# Design review: a minibinder against ribosomal protein uL23

The target was large ribosomal subunit protein uL23 from the Microgenomates group.

Target sequence: MKLQPVLTEKSLGEAKRGNYTFWVEPSLTKHQIKRLIDDVFGVKVTKVRTLNLKKMVRKTLTGRKRVLPARKKAIVTLSEKDKIDLFEEKKTK

Starting binder: MSLEEAMDQMKEQAIETGDRREAEFMRNMFENAIERRAKTGSPEEVERLRRKMEEWFREVMEELNQ

Predicted complex (target, then binder):
Amino acid sequence: MKLQPVLTEKSLGEAKRGNYTFWVEPSLTKHQIKRLIDDVFGVKVTKVRTLNLKKMVRKTLTGRKRVLPARKKAIVTLSEKDKIDLFEEKKTK
Amino acid sequence: MSLEEAMDQMKEQAIETGDRREAEFMRNMFENAIERRAKTGSPEEVERLRRKMEEWFREVMEELNQ
């Protein structure tokens, strides 16, 4: 079972609002995603939104087939007490 | 999946991605999880997890940018 945080400029902006984005296994339901996050990080997830990206097949200019596998993006909202701070970069010495 | 298993899994991802901000985000997530366990777990277990997280972060950051 895989859990990969999505860290784009947009997703980092949403993280400041308490909404965290992950790539998850496409077979996971909202309840399974909530349980996974709760168990791994010890937080309370109050809302889960999912987006299913379908498998795509395209031909390249050389006739090769390119397969983009199906993916599921999960956007989870944490309670205010459980906000996971993404620290702004601090300069190290 | 346990917290320790998640750390191990995400170590390879953090190194492959090569993004310091992603590594820092993951470290913060682990730290929060450990702090929650401190409320109900033994101090010895919490200290061991904290040491593992610190070593995890040190190793990742050494791979990313020396």

All structures and outcomes described here were predicted computationally, and none was tested experimentally.

## Helix 2 and the target surfaces around L7 and F41

The first mutant combined N32Y and A33Y in binder helix 2 and was strongly disfavored by the calculation relative to the start. Binder A33 had rested against target F41, while N32 had grazed target I84 and D85. The mutant could not be placed with confidence. Two aromatic rings may have been too bulky here, though neither was tried alone.

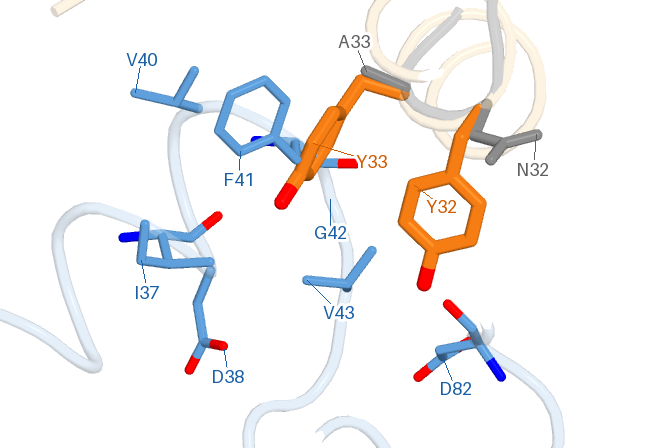
N32Y and A33Y are overlaid on the earlier pose near target V40, F41, G42 and D82, with old side chains gray, new ones orange and target residues blue. Throughout, dashed lines are the polar contacts of just the one model drawn; the text follows the consensus of the predictions, so the two can differ.

F25Y, E35R and R36N, also in helix 2, together had a positive predicted effect, and this mutant became the current lead. Binder N36 gave up arginine's salt bridge to target D82 but hydrogen-bonded to the target backbone at F41 as well as G42. Binder Y25 kept target L7, exchanging P5, Y20 and L86 for L12 and D85, while position 35 still made no lasting contact. A short amide may suit this exposed backbone, but the changes were not separated.

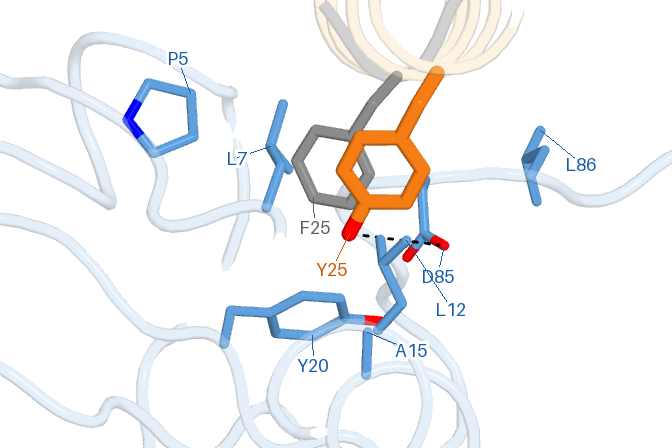
F25Y is shown among target P5, L7, L12, Y20, D85 and L86.

With R21E and R37M, the design was expected to be a much weaker binder than the current lead. Binder R21 had formed a salt bridge with target E9, and R37 had hydrogen-bonded to the backbone of target D39 and V40. No reliable binding arrangement emerged, plausibly because glutamate would repel E9 and the methionine side chain cannot donate hydrogen bonds.

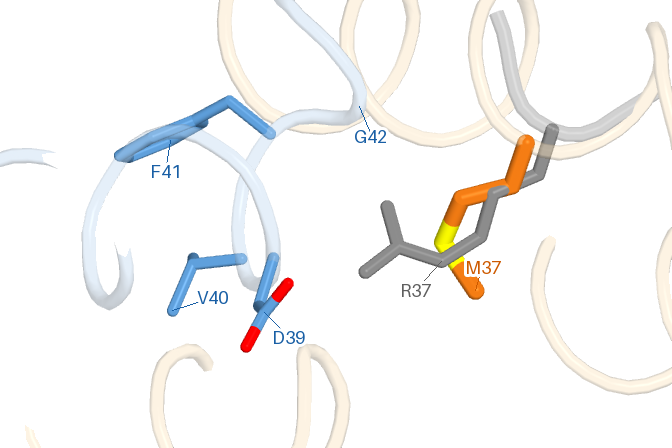
R37M is overlaid on the earlier pose beside target D39, V40, F41 and G42.

E22Q with R37H was favored by the calculation, and both changes were carried forward. Binder Q22 stayed against target L7 and added a hydrogen bond to its backbone, a possible benefit of the donor that glutamate lacks. Binder H37 kept the backbone bond to target V40 but not D39. Elsewhere, binder Y25 lost target L7, and N36 lost its bond to target G42.

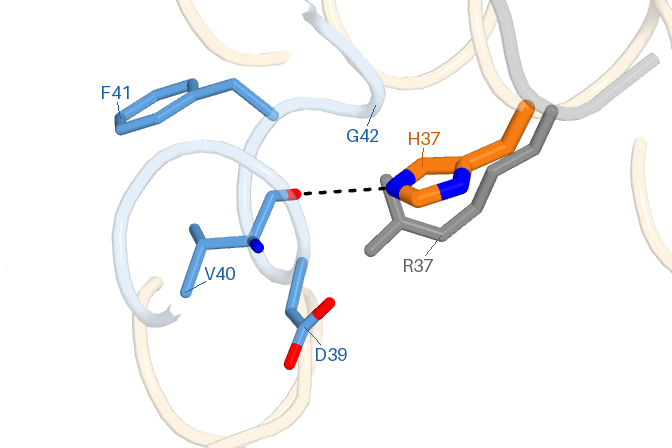
R37H is shown with target D39, V40, F41 and G42.

Pairing L3F in helix 1 with the reversion Y25F had a negative predicted effect, so neither was kept. Binder F3 settled against target V40, which leucine had only brushed, and F25 met target L7, L86 and F87 in place of L12. These seemingly reasonable hydrophobic contacts did not explain the result.

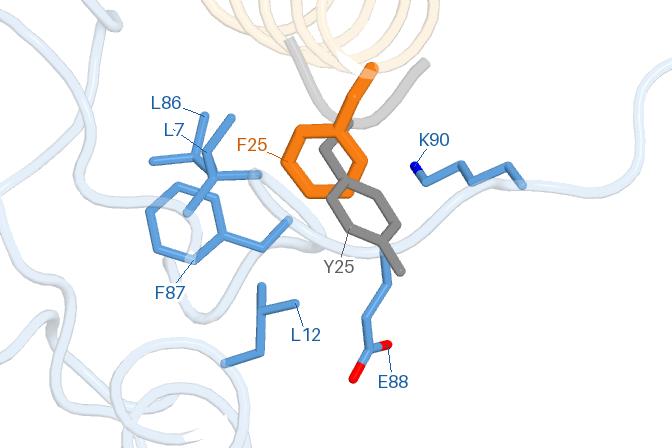
Y25F is shown near target L7, L12, L86 and F87.

## The target's terminal segments

N28L, in helix 2, left the prediction essentially unchanged and was not adopted. Binder N28 had only skimmed target L86, and leucine made an equally faint contact with target E89, apparently finding no hydrophobic surface to cover.

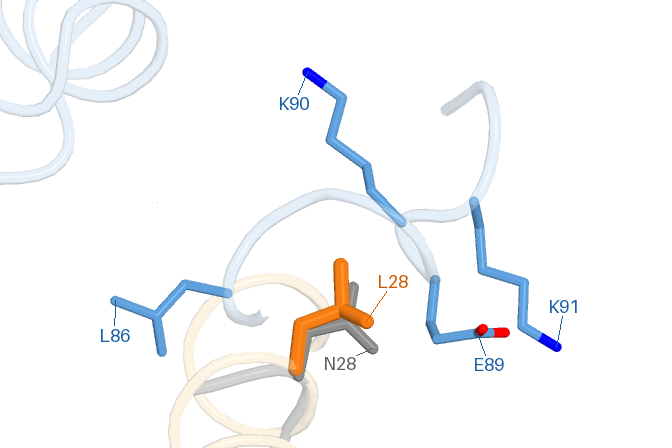
N28L is shown near target L86, E89, K90 and K91.

R35Y was neither favored nor disfavored, and the current lead stood. Neither side chain at this helix 2 position engaged the target consistently, which probably explained the indifference.

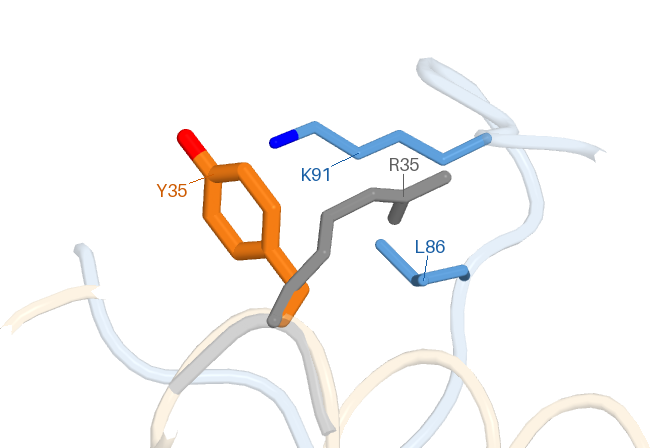
R35Y is shown with target L86 and K91.

For Q9V, in helix 1, the predicted effect was neutral, and glutamine stayed. Binder Q9 had lain against target K2 and hydrogen-bonded to the backbone of target M1 and L3, which valine scarcely reached. New interactions may have compensated: binder A6 touched target V40, T17 bonded to target Q4, and Q22 bonded to the backbone of target P5.

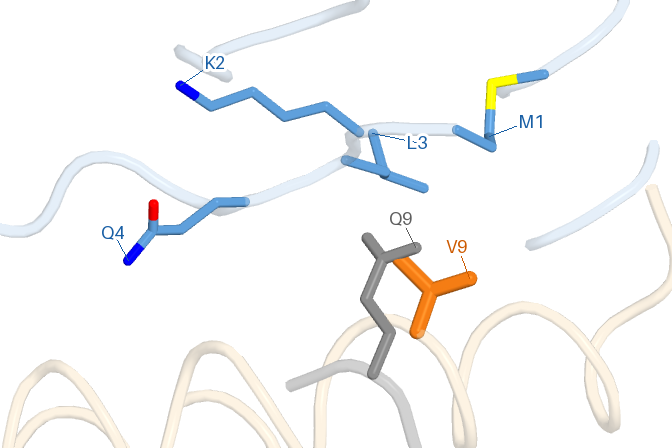
Q9V is shown beside target M1, K2, L3 and Q4.

N32S, in helix 2, was expected to give a stronger binder and entered the current lead. Asparagine had bonded to the backbone of target I84 and touched L86. Serine instead bonded to the backbone of target K83 and D85 and nestled against I84 and D85. Binder Y25 also gained target L7 and L86, and Q9 gained packing against target L3. The small hydroxyl side chain probably allowed a closer fit to this loop.

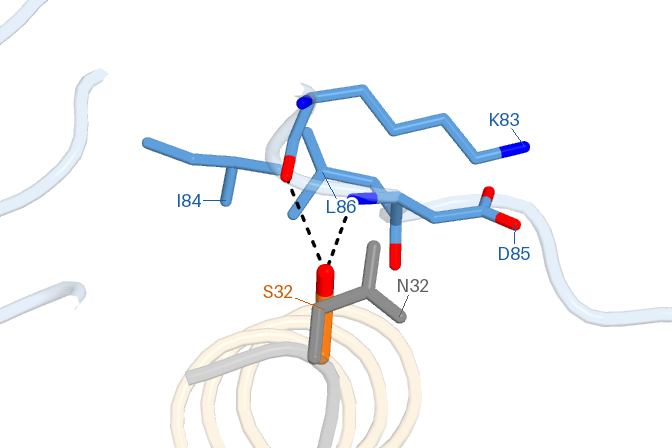
N32S is shown against target K83, I84, D85 and L86.

The calculation favored M26V with E31R, and both helix 2 changes were kept. Binder E31 had had no stable partner, whereas R31 formed a salt bridge with target E88. The shorter V26 largely withdrew from target P5 and L7. Meanwhile, binder A6 reached target V40, H37 reached target G42, and Q9 gained a backbone hydrogen bond with target Q4. Either the charge pairing or a resettling of the helices could have contributed.

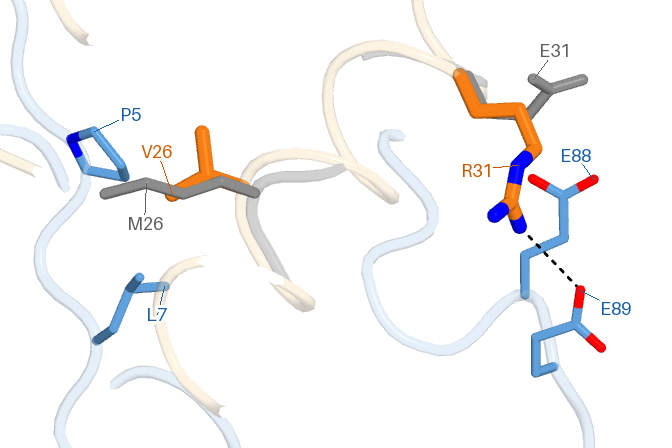
M26V and E31R are shown with target P5, L7, E88 and E89.

## Both binder helices around target V40 and the D82–E89 loop

S32N together with H37N was heavily disfavored by the calculation and was dropped. Binder N32 still bonded to the target backbone, at I84 and D85 rather than K83 and D85. Binder H37 had bonded to the backbone of target D39 and V40 and leaned on F41 and G42, but N37 hardly reached that segment. Binder N28 also lost target L86, and A6 lost target V40. Since serine had already outperformed asparagine at position 32, both changes may have been costly.

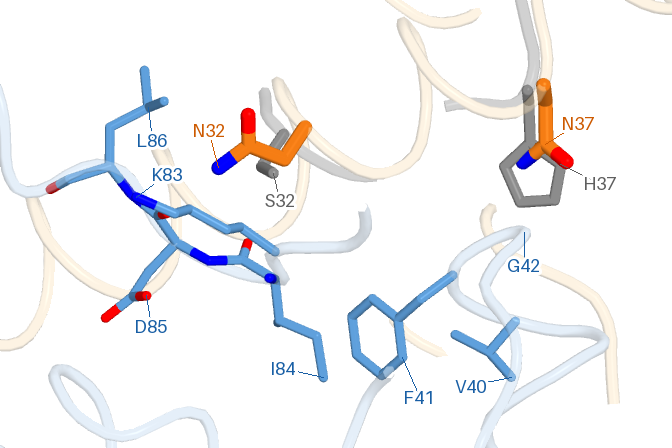
S32N and H37N are shown with target V40 to G42 and K83 to L86.

A6T and R31N together made no appreciable difference to the prediction, leaving the current lead in place. Binder T6 sat against target V40 as alanine had, while N31 lost the salt bridge to target E88. Binder M10 gained contact with target Q4, but Q9 lost its bond there and M1 lost target V40. The R31 salt bridge therefore appeared dispensable in this setting.

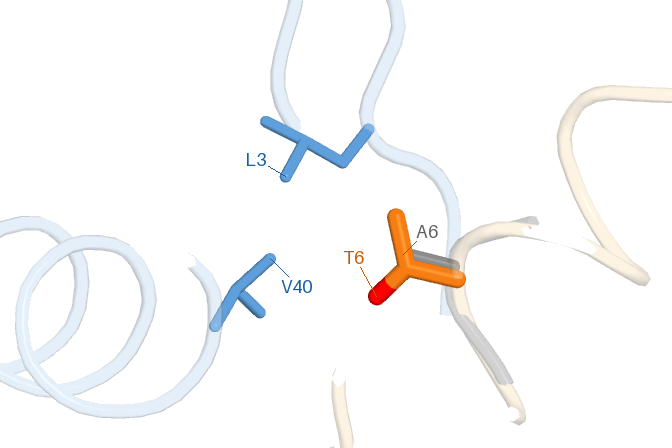
A6T is shown beside target L3 and V40.

The mutant carrying M1L and N36V was expected to bind far more weakly and was not retained. The binder's N-terminal methionine had spanned target M1, L3, L36 and V40, whereas leucine reached only the latter two. Binder V36 still touched target G42 but could not reproduce asparagine's hydrogen bonds to the backbone of target F41 and K83. Binder H37 also lost its bond to target D39. Lost packing, lost hydrogen bonds or both could have been responsible.

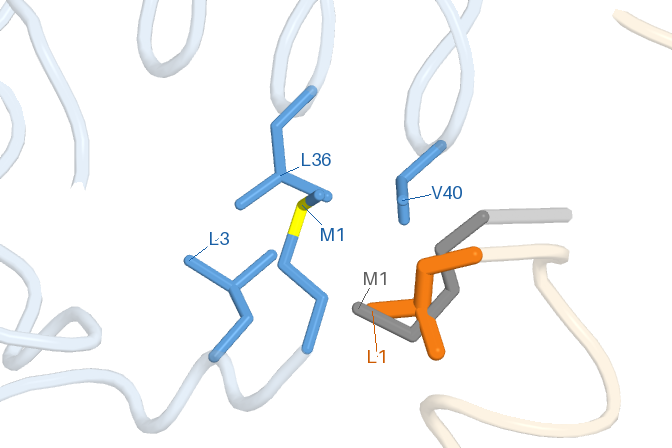
Binder change M1L is shown among target M1, L3, L36 and V40.

Combining M1L, Q9Y and R31N had a large negative predicted effect, and the current lead was unchanged. Binder L1 kept target L3, L36 and V40 but missed target M1. Binder Y9 lost glutamine's hydrogen bonds to target L3 and Q4, and N31 lost the bridge to target E88. Because R31N had been tolerated alongside A6T, the leucine and the bulky tyrosine seemed likelier causes.

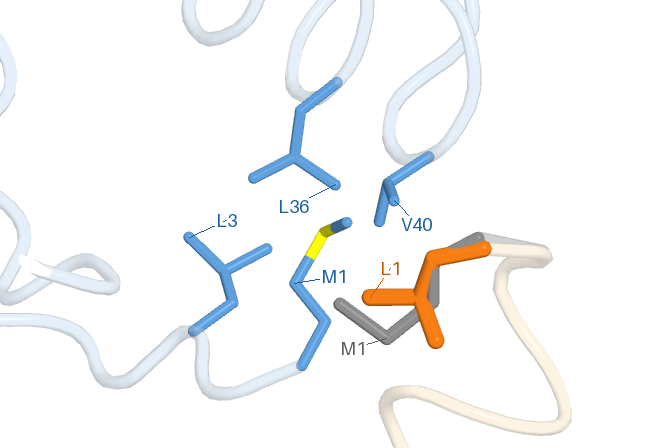
Target M1, L3, L36 and V40 are drawn around binder change M1L.

Q9D with S32R was strongly disfavored by the calculation, and neither was carried forward. Binder D9 retained only its contact with target K2. Binder R32 gave up serine's backbone bonds for contact with target L86 and a salt bridge to E89. Binder Q22 lost its bond to target L7, and Y25 lost target L86 and F87, suggesting a wider disturbance that the new charge pair could not offset.

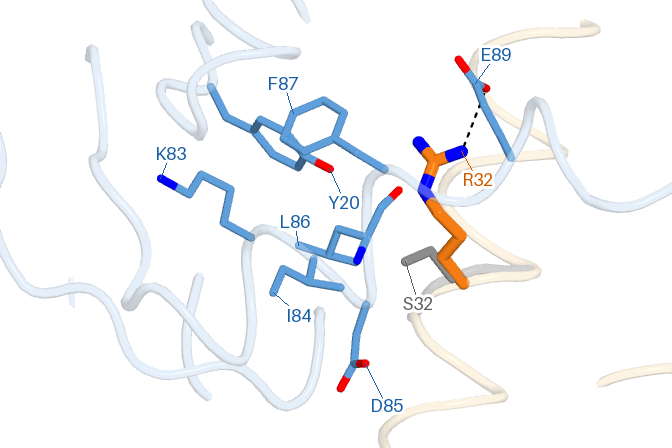
S32R is shown near target Y20, K83 to F87, and E89.

N36R and H37R were expected to yield a weaker binder, so the current lead remained. Binder R36 traded hydrogen bonds to the backbone of target F41 and K83 for contact with V43 and a salt bridge to D82. Binder R37 kept the bonds to target D39 and V40 but lacked histidine's packing against F41 and G42, and R31 lost its bridge to target E88. Two long, adjacent cations may have fitted this turn less well.

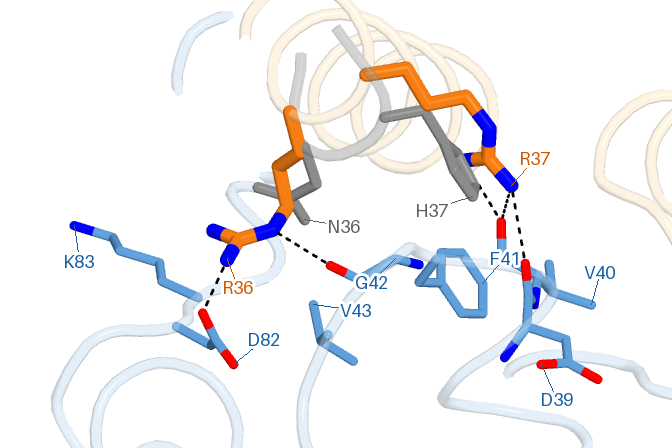
N36R and H37R are shown with target D39 to V43, D82 and K83.

## The whole interface

The best design came from the M26V and E31R mutant and was strongly favored over the start, with a confidently predicted interface. In all, it carried E22Q, F25Y, M26V, E31R, N32S, E35R, R36N and R37H.

Final binder: MSLEEAMDQMKEQAIETGDRRQAEYVRNMFRSAIRNHAKTGSPEEVERLRRKMEEWFREVMEELNQ

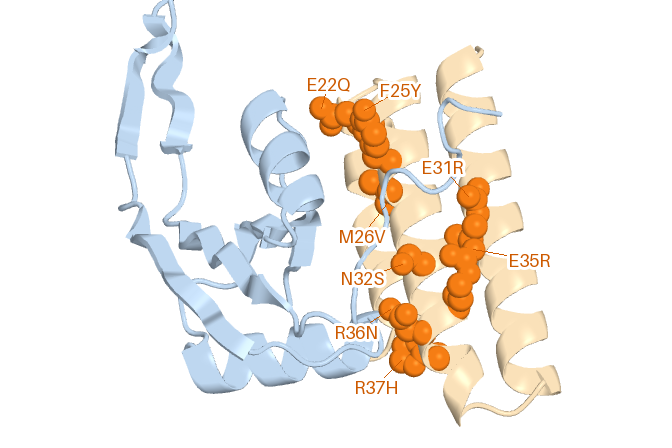
The final complex is shown with the target pale blue, the binder pale orange and side chains that differ from the start as orange spheres.

The predictions favored a hydrophobic center bordered by polar side chains that bond to the target's backbone. Binder M29 lay against target P5, F22, F41, I84 and L86, and M10 against target L3 and P5, although neither was varied. Around them, the preferred binder had a small A33 facing target F41, Y25 over target L7, L12, L86 and F87, and a flexible M1 in the patch around target L3 and V40.

At the border, the clearest preference was for serine at binder position 32, the only improvement made by a lone change. The predictions also favored designs with amides at binder positions 22 and 36, bonding to the backbone of target L7 and of F41 and K83, and with histidine at 37, which both bonded and packed along target D39 to G42. Binder positions 6, 28, 31 and 35 tolerated substitutions, and position 9 accepted valine.

The calculation disfavored mutants with bulky residues at binder positions 32 and 33, valine or arginine at 36, methionine or asparagine at 37, tyrosine or aspartate at 9, leucine at 1, or glutamate at 21, though each came with other changes. Overall, the predictions favored preserving close fit and hydrogen bonds to the target's backbone over exchanging them for salt bridges.